# Designing a minibinder for a winged helix-turn-helix protein

The target is a winged helix-turn-helix domain-containing protein from Betaproteobacteria.

Target sequence: MTHRAAHRRVASPGTSHPNSAAAQRARVLAWLHERPLSTIDAREQIAVMHPAARVMELRHAGHAIITVRSREVATDGTEHNVAKYALVRSARRPK

Starting binder: MTDKEKLIEFLEFLLKIKNEDMSEETRKNLKELAKELIDIGNNLLSEFSKDSAKFRKEYPDFAKVYSMMIDGEDYDIEELLEKLKQ

Folding the sequences together gives this model.
């Protein structure tokens, strides 16, 4: 039996832990069911540093989420464009 | 309520998200209106045989609001409202 070099892959075990992308999406979605989510609240309240990526993934799962942008002034006086996200329709699930 | 009036009300709800906190009742009403607008857009796309370019050409303002909900486009809310209220 001759080579097919490097074709046997060892399956990498998936590990779930508190800040995985899946865990972050769950926290974002739970928040959005109750109220809009700002980028600041995502970072400070639910430990999601990059909510835009999580929201994009939730949109791909079928959730209708609106992005509204505003200019906000940080504590050091600088202006930033910050996003707020609002869930307007949950994805349909066949279960 | 006409489809144009529904778009205006929806965009006014979005301004509330931008500028202030929204009451639970107002958020519920926003979700109900959004569902209605999405259903209308899905029906229109079905009538156009899923030709989204034709949908956007025939109903440009509606299609922008639809894409804000479905695709996450962040069109200028105040600009859209100004056009619709002319």
């Amino acid at each position: 039996m001759t080579h097919r070099a490097a074709h046997r892959r060892v399956a990498s075990p998936g590990t779930s832990h508190p800040n995985s992308a899946a865990a972050q999406r769950a926290r974002v979605l739970a928040w959005l069911h109750e109220r809009p989510l700002s980028t600041i609240d995502a970072r400070e309240q639910i430990a999601v540093m990059h909510p835009a990526a999580r929201v994009m993934e939730l949109r791909h799962a079928g959730h209708a989420i609106i992005t509204v942008r505003s200019r906000e002034v940080a504590t050091d006086g600088t202006e930033h464009n910050v996003a707020k996200y609002a869930l307007v329709r949950s994805a349909r699930r066949p279960k | 309520m006409t489809d144009k009036e529904k778009l205006i009300e929806f965009l006014e709800f979005l301004l509330k998200i931008k500028n202030e906190d929204m009451s639970e009742e107002t958020r519920k009403n926003l979700k109900e209106l959004a569902k209605e607008l999405i259903d209308i857009g899905n029906n229109l796309l079905s009538e156009f045989s899923k030709d989204s370019a034709k949908f956007r050409k025939e109903y440009p303002d509606f299609a922008k609001v639809y894409s804000m909900m479905i695709d996450g486009e962040d069109y200028d809310i105040e600009e859209l409202l100004e056009k619709l209220k002319q």

All structures and outcomes here are predicted by computer; none comes from an experiment.

## Round 1

What happens if the binder changes threonine 2 to serine, lysine 6 to isoleucine and isoleucine 70 to phenylalanine?

The set is expected to hurt. Positions 2 and 6 make no lasting contact either way. In helix 4, Ile70 grazes target Arg59, Ala64 and Arg89, whereas Phe70 rests against target His63 and Ala64. Binder Ile77 loses target Val68, so the ring may shift the fit. The starting design remains the baseline.

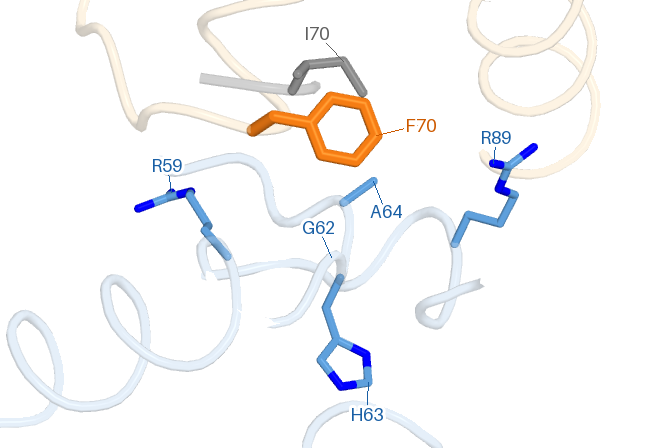
Isoleucine 70 (gray) to phenylalanine (orange), with target Arg59, His63, Ala64 and Arg89 in blue. In every panel, a dashed line is a polar contact in that particular model; the text follows the consensus of the predictions, so the two can differ.

## Round 2

How does helix 2 take arginine 27 to aspartate and leucine 30 to valine?

Predicted affinity decreases sharply. The baseline's Arg27 skims target residues 32 to 35 and its Leu30 meets target Val88, but the variant cannot be placed reliably. Both shorter side chains may fall out of reach.

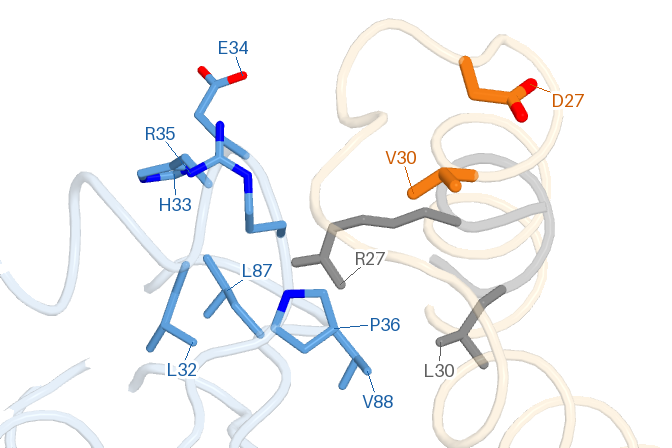
Arginine 27 to aspartate and leucine 30 to valine, overlaid on the baseline pose near target Glu34 and Val88.

## Round 3

What about lysine 18 to glutamate, alone, in helix 1?

This is predicted to be very damaging. Lys18 lies along target Val68 and Ser70; with glutamate, no dependable complex emerges. Length or positive charge probably matters, though these neutral partners do not explain a charge preference.

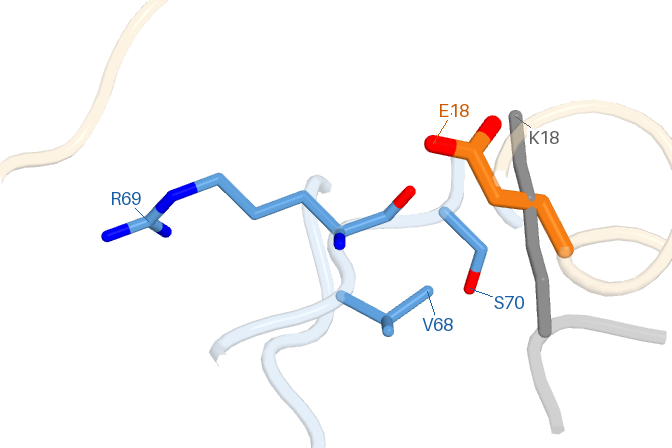
Lysine 18 to glutamate beside target Val68, Arg69 and Ser70.

## Round 4

And the same swap in helix 2, lysine 28 to glutamate?

It is predicted to be harmless, though no improvement, so the baseline stays. Neither residue holds onto the target, which likely leaves the charge free to vary.

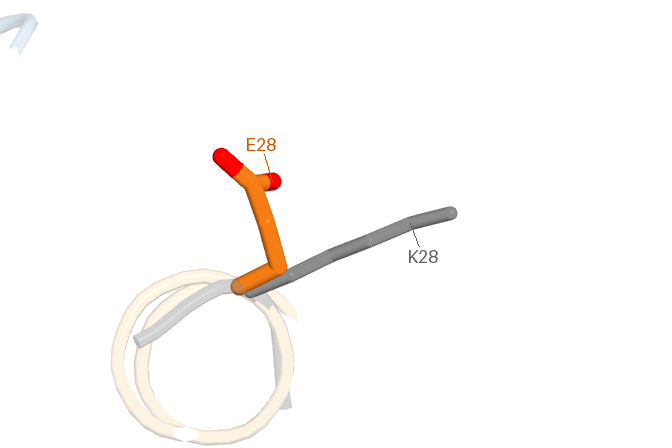
Lysine 28 to glutamate, with no target residue close enough to draw.

## Round 5

Where do leucine 14 to phenylalanine, arginine 27 to glutamate and aspartate 39 to glutamate lead?

They are expected to hurt badly, leaving the binder's position uncertain. In the baseline, Leu14 in helix 1 presses on target Ile66, while the other two make only glancing contact. A ring might crowd Ile66, but no single change can be blamed.

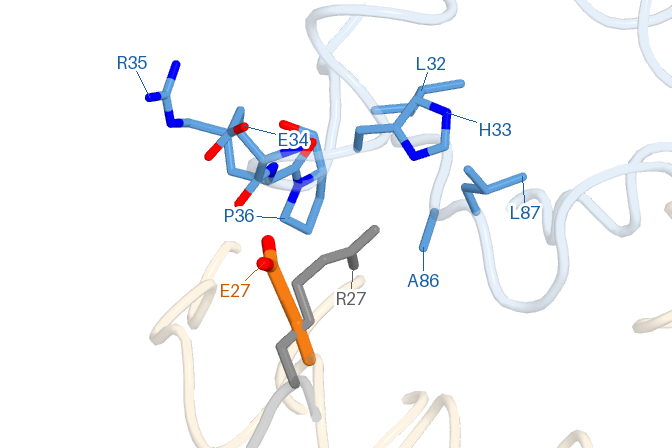
Arginine 27 to glutamate, overlaid on the baseline pose near target Glu34, Arg35 and Pro36.

## Round 6

What follows from phenylalanine 10 to isoleucine with lysine 31 to glycine?

The pair is predicted to be very harmful. Phe10 covers target Ile66 and Lys31 leans on target Val88, whereas the variant finds no convincing fit. Isoleucine offers less nonpolar surface, and flexible glycine may loosen helix 2.

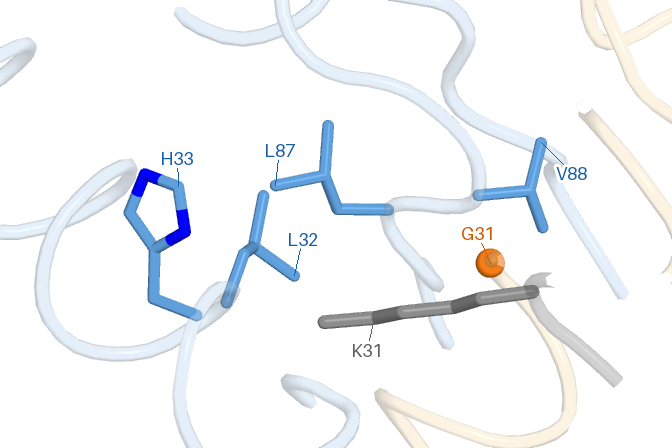
Lysine 31 to glycine, overlaid on the baseline pose near target Leu87 and Val88.

## Round 7

How do lysine 18 to asparagine, methionine 69 to tryptophan and aspartate 71 to lysine fare?

Predicted affinity decreases steeply, and the complex becomes uncertain. In helix 4, Met69 forms a backbone hydrogen bond with target Ile65 and touches target Ile66 and Val88, while Asp71 brushes target Arg59. Tryptophan may be too bulky, though losing binder Lys18 could suffice.

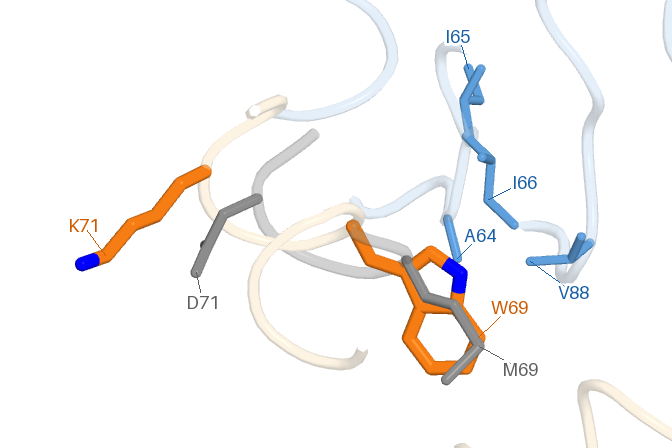
Methionine 69 to tryptophan and aspartate 71 to lysine, overlaid on the baseline pose near target Ile65, Ile66 and Val88.

## Round 8

What comes of lysine 18 to alanine and methionine 68 to phenylalanine?

These are predicted to be highly damaging, with no trustworthy arrangement of the chains. Met68 only skims target Ile65 and Ile66. Alanine probably cannot span target Val68 and Ser70 as lysine does, but the effects are not separated.

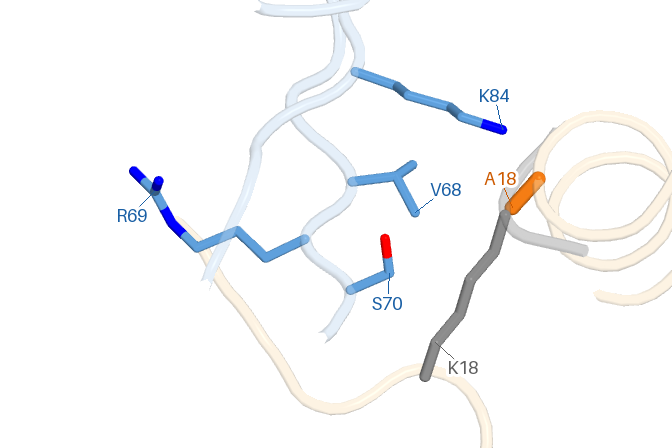
Lysine 18 to alanine, overlaid on the baseline pose near target Val68, Ser70 and Lys84.

## Round 9

What if lysine 18 to serine accompanies isoleucine 77 to arginine, in helix 5?

The combination is expected to hurt greatly. Both original residues touch target Val68, and the variant has no clear docking position. A short polar group and a charged one may cover that nonpolar spot poorly.

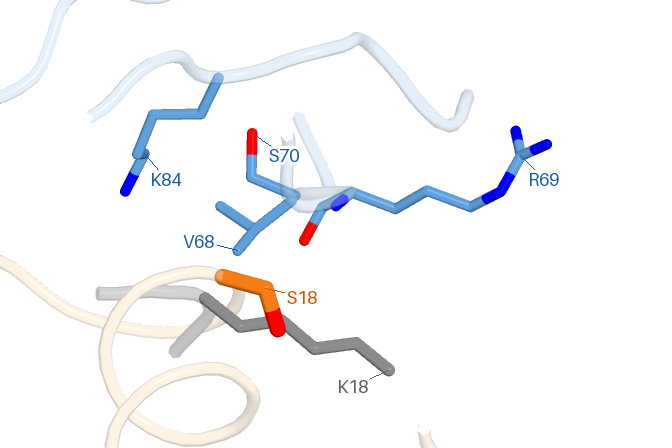
Lysine 18 to serine beside target Val68, Ser70 and Lys84.

## Round 10

How does the binder respond to phenylalanine 10 to valine and glycine 72 to threonine?

Its predicted affinity decreases greatly, and its placement is doubtful. Valine may cover target Ile66 less well than the ring. Gly72 passes close to target Arg59, Ile65 and Thr67, in a loop that threonine could strain.

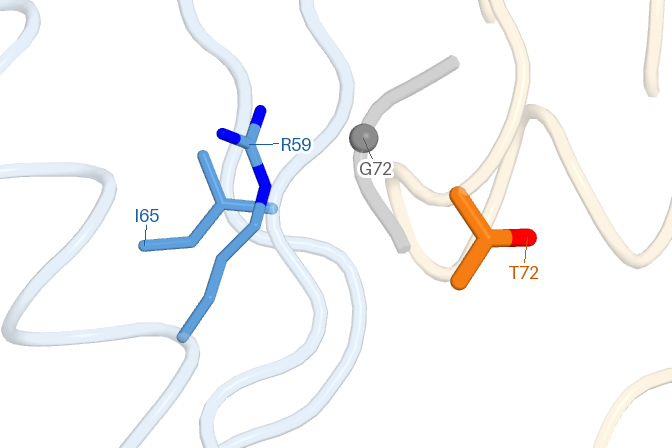
Glycine 72 to threonine, overlaid on the baseline pose near target Arg59 and Ile65.

## Round 11

What do arginine 27 to alanine and leucine 30 to tyrosine bring?

They are predicted to be severely harmful, yielding no reliable complex. Alanine likely gives up arginine's light touch on target residues 32 to 35, and tyrosine may be too large where leucine meets target Val88.

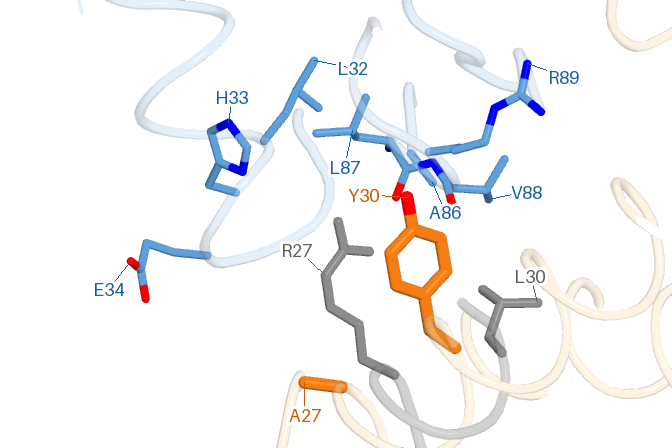
Leucine 30 to tyrosine and arginine 27 to alanine, overlaid on the baseline pose near target Glu34 and Val88.

## Round 12

What is the effect of leucine 44 to alanine, serine 52 to proline and glutamate 73 to isoleucine?

The trio is expected to hurt a great deal. None of the original residues steadily touches the target, so contacts do not explain why docking becomes unreliable. The fold may suffer, particularly from proline in helix 3.

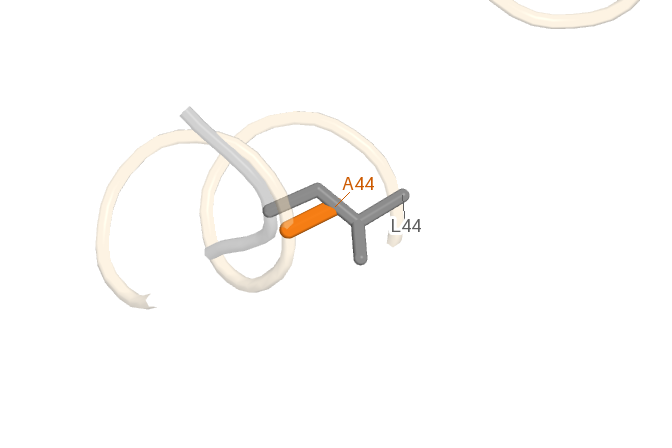
Leucine 44 to alanine, with no target residue near enough to show.

## Round 13

How about methionine 22 to phenylalanine, in a loop, with arginine 27 to phenylalanine?

The pair is predicted to be helpful and joins the baseline. Met22 has no steady partner, but Phe22 reaches target Pro36. Phe27 replaces arginine's glancing contact with packing against target Glu34, Arg35 and Pro36. Aromatic faces pair well with proline rings, a plausible reason, although neither change is tested alone.

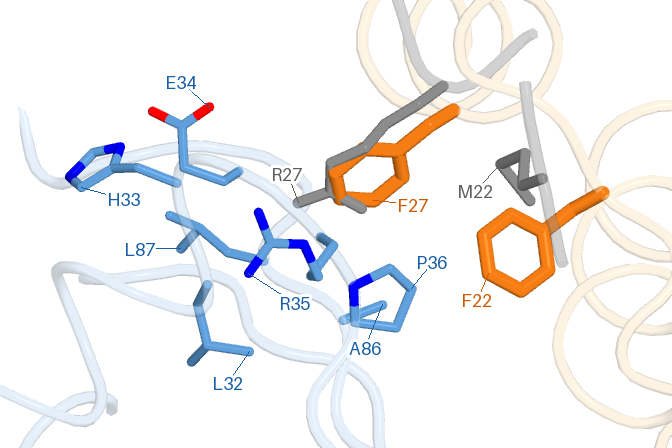
Methionine 22 and arginine 27 to phenylalanine, near target Glu34, Arg35 and Pro36.

## Round 14

What does isoleucine 17 to tryptophan do in helix 1?

Predicted affinity increases, and the change is kept. Ile17 touches target Pro36; Trp17 instead spreads over target Ile66, Val68, Lys84, Tyr85 and Ala86, retaining a backbone hydrogen bond to Lys84. The broad ring probably buries more surface.

Target Lys84 also gains a hydrogen bond from binder Glu20's backbone and a salt bridge with binder Asp21. Binder Leu14 moves from target Ile66 to Val68, while binder Phe22 and Phe27 release target Pro36 and Arg35, respectively.

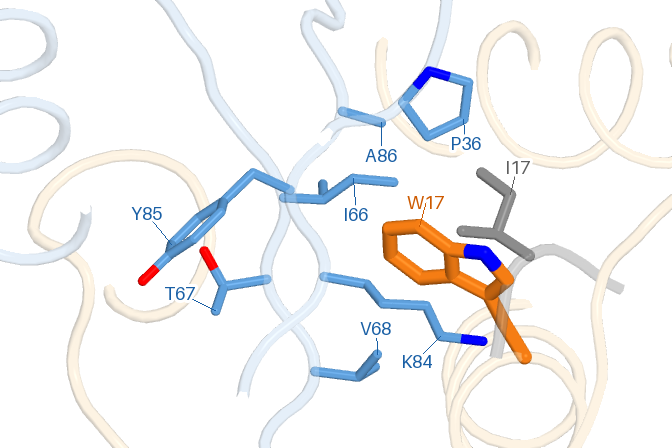
Isoleucine 17 to tryptophan among target Pro36, Ile66, Val68 and Lys84.

## Round 15

What if tryptophan 17 returns to isoleucine, alongside phenylalanine 62 to leucine and aspartate 74 to glutamate?

The set is predicted to be tolerated, without gain, so the baseline stands. Ile17 goes back to target Pro36, and binder residues 17, 20 and 21 lose their bonds to target Lys84, while binder Lys18 gains one. Position 62 stays out of contact. Glu74 keeps the salt bridge to target Arg69 and adds target Thr67, perhaps offsetting the losses.

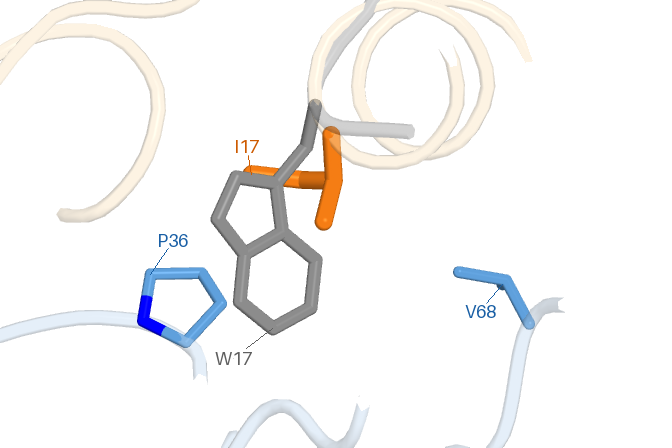
Tryptophan 17 to isoleucine near target Pro36 and Val68, with the baseline overlaid on the new pose.

## Round 16

How do lysine 18 to arginine, lysine 31 to phenylalanine and lysine 35 to glutamate compare with the baseline?

Predicted affinity holds about level, and none is kept. Arg18 retains target Val68 and trades target Ser70 for Arg69, suggesting that another long, positive residue can serve. Phe31 exchanges a hydrogen bond to target Leu87's backbone for contact with target Ile66, Ala86 and Val88. Glu35 adds a salt bridge to target Arg89, but binder Phe27 loses target Ala86.

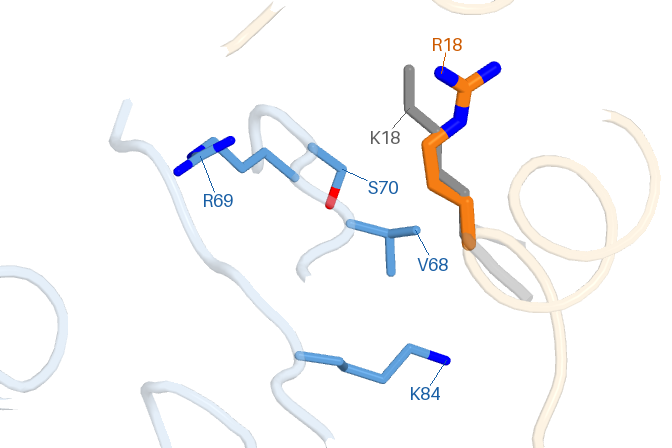
Lysine 18 to arginine beside target Val68, Arg69 and Ser70.

## Round 17

What results from tryptophan 17 to isoleucine, methionine 69 to alanine and glycine 72 to glutamate?

Together they are predicted to be very damaging, and the binding arrangement is unresolved. Besides Trp17's broad contact, they put at risk Met69's hold on target Ile66 and Gly72's backbone hydrogen bond to target Arg69. Since round 15 tolerates Ile17, suspicion falls on the other two changes.

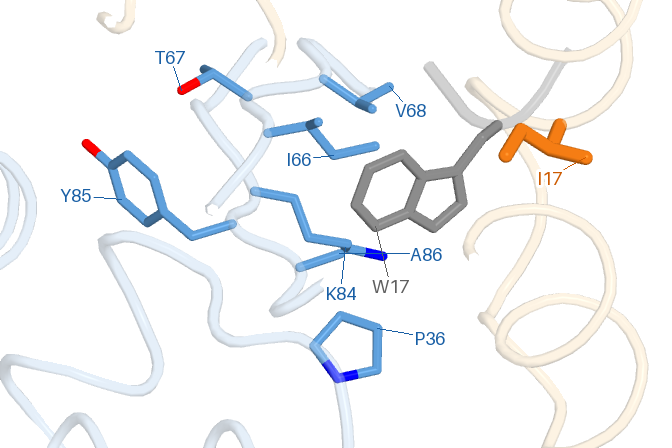
Tryptophan 17 to isoleucine near target Ile66, Val68 and Lys84.

## Round 18

Where do leucine 30 to tyrosine, lysine 35 to glutamine and isoleucine 70 to alanine leave the design?

Its predicted affinity decreases sharply. In this baseline Leu30 meets target Ile66, but Tyr30 finds no stable partner. Gln35 adds a hydrogen bond to target Val88's backbone, binder Lys31 loses its bond to target Leu87, and Ala70 stays peripheral. Taken with round 11, this hints that tyrosine fits poorly at position 30.

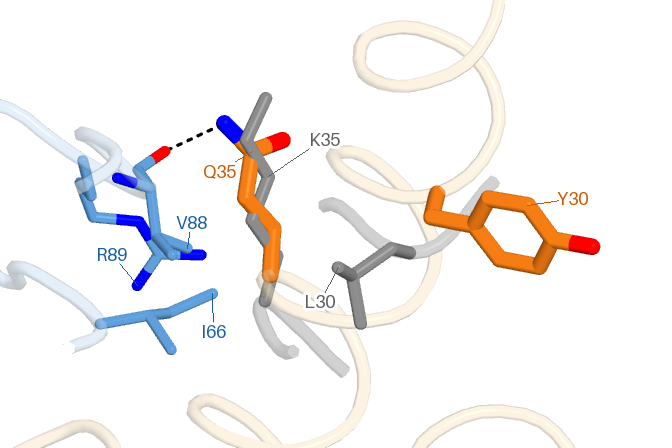
Lysine 35 to glutamine and leucine 30 to tyrosine near target Ile66, Val88 and Arg89.

## Round 19

What happens with tryptophan 17 to isoleucine, glutamate 20 to glycine and aspartate 74 to glutamate?

The set is predicted to be advantageous and becomes the baseline. Ile17 trades tryptophan's broad contact for target Pro36, and Glu74 reaches target Thr67 while still pairing with target Arg69. Gly20 only grazes target Lys84, giving up a hydrogen bond, and binder Asp21 loses its salt bridge there. Binder Lys18 gains contact with target Arg69 and a backbone hydrogen bond to target Ser70.

Glycine may let its loop relax, but round 15 also differs at position 62, so the credit is uncertain.

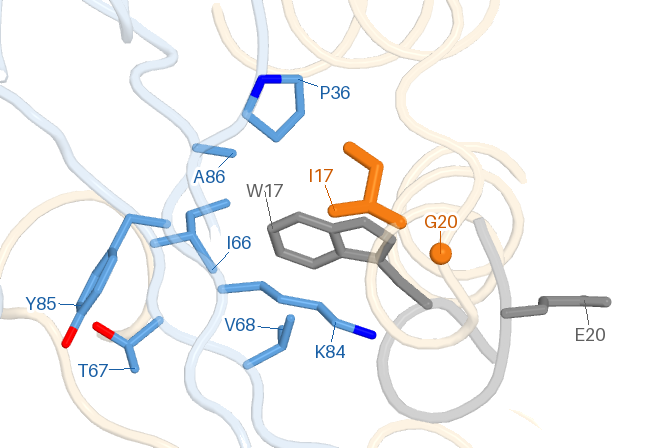
Tryptophan 17 to isoleucine and glutamate 20 to glycine near target Pro36, Val68 and Lys84.

## What the predictions favor

The best design comes from round 19 and differs from the start by Gly20, Phe22, Phe27 and Glu74. Its predicted affinity is far higher, and its interface is confidently modelled.

Final binder: MTDKEKLIEFLEFLLKIKNGDFSEETFKNLKELAKELIDIGNNLLSEFSKDSAKFRKEYPDFAKVYSMMIDGEEYDIEELLEKLKQ

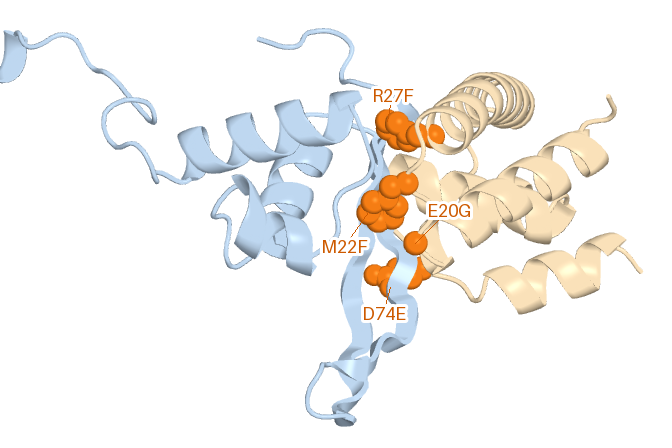
The final complex, with the target pale blue, the binder pale orange and changed side chains as orange spheres.

The predictions favor nonpolar cover for target Ile66, Val68 and Val88, supplied by binder Phe10, Leu14, Leu30, Ala34, Met69 and Ile77, with Met69's backbone bonded to target Ile65. They also favor aromatic rings at binder positions 22 and 27, around target Pro36. On the binder, position 18 appears to need a long, positive side chain, position 74 suits an acid facing target Arg69, and position 17 accepts tryptophan or isoleucine, the latter doing best alongside Gly20 and Glu74.

The clearest thing to avoid in the binder is glutamate at 18. Short residues at 10 or 18, tyrosine at 30, replacements for Met69 or Gly72, and proline or glycine introduced into helices also look unfavorable, though each appears only in combination with other changes.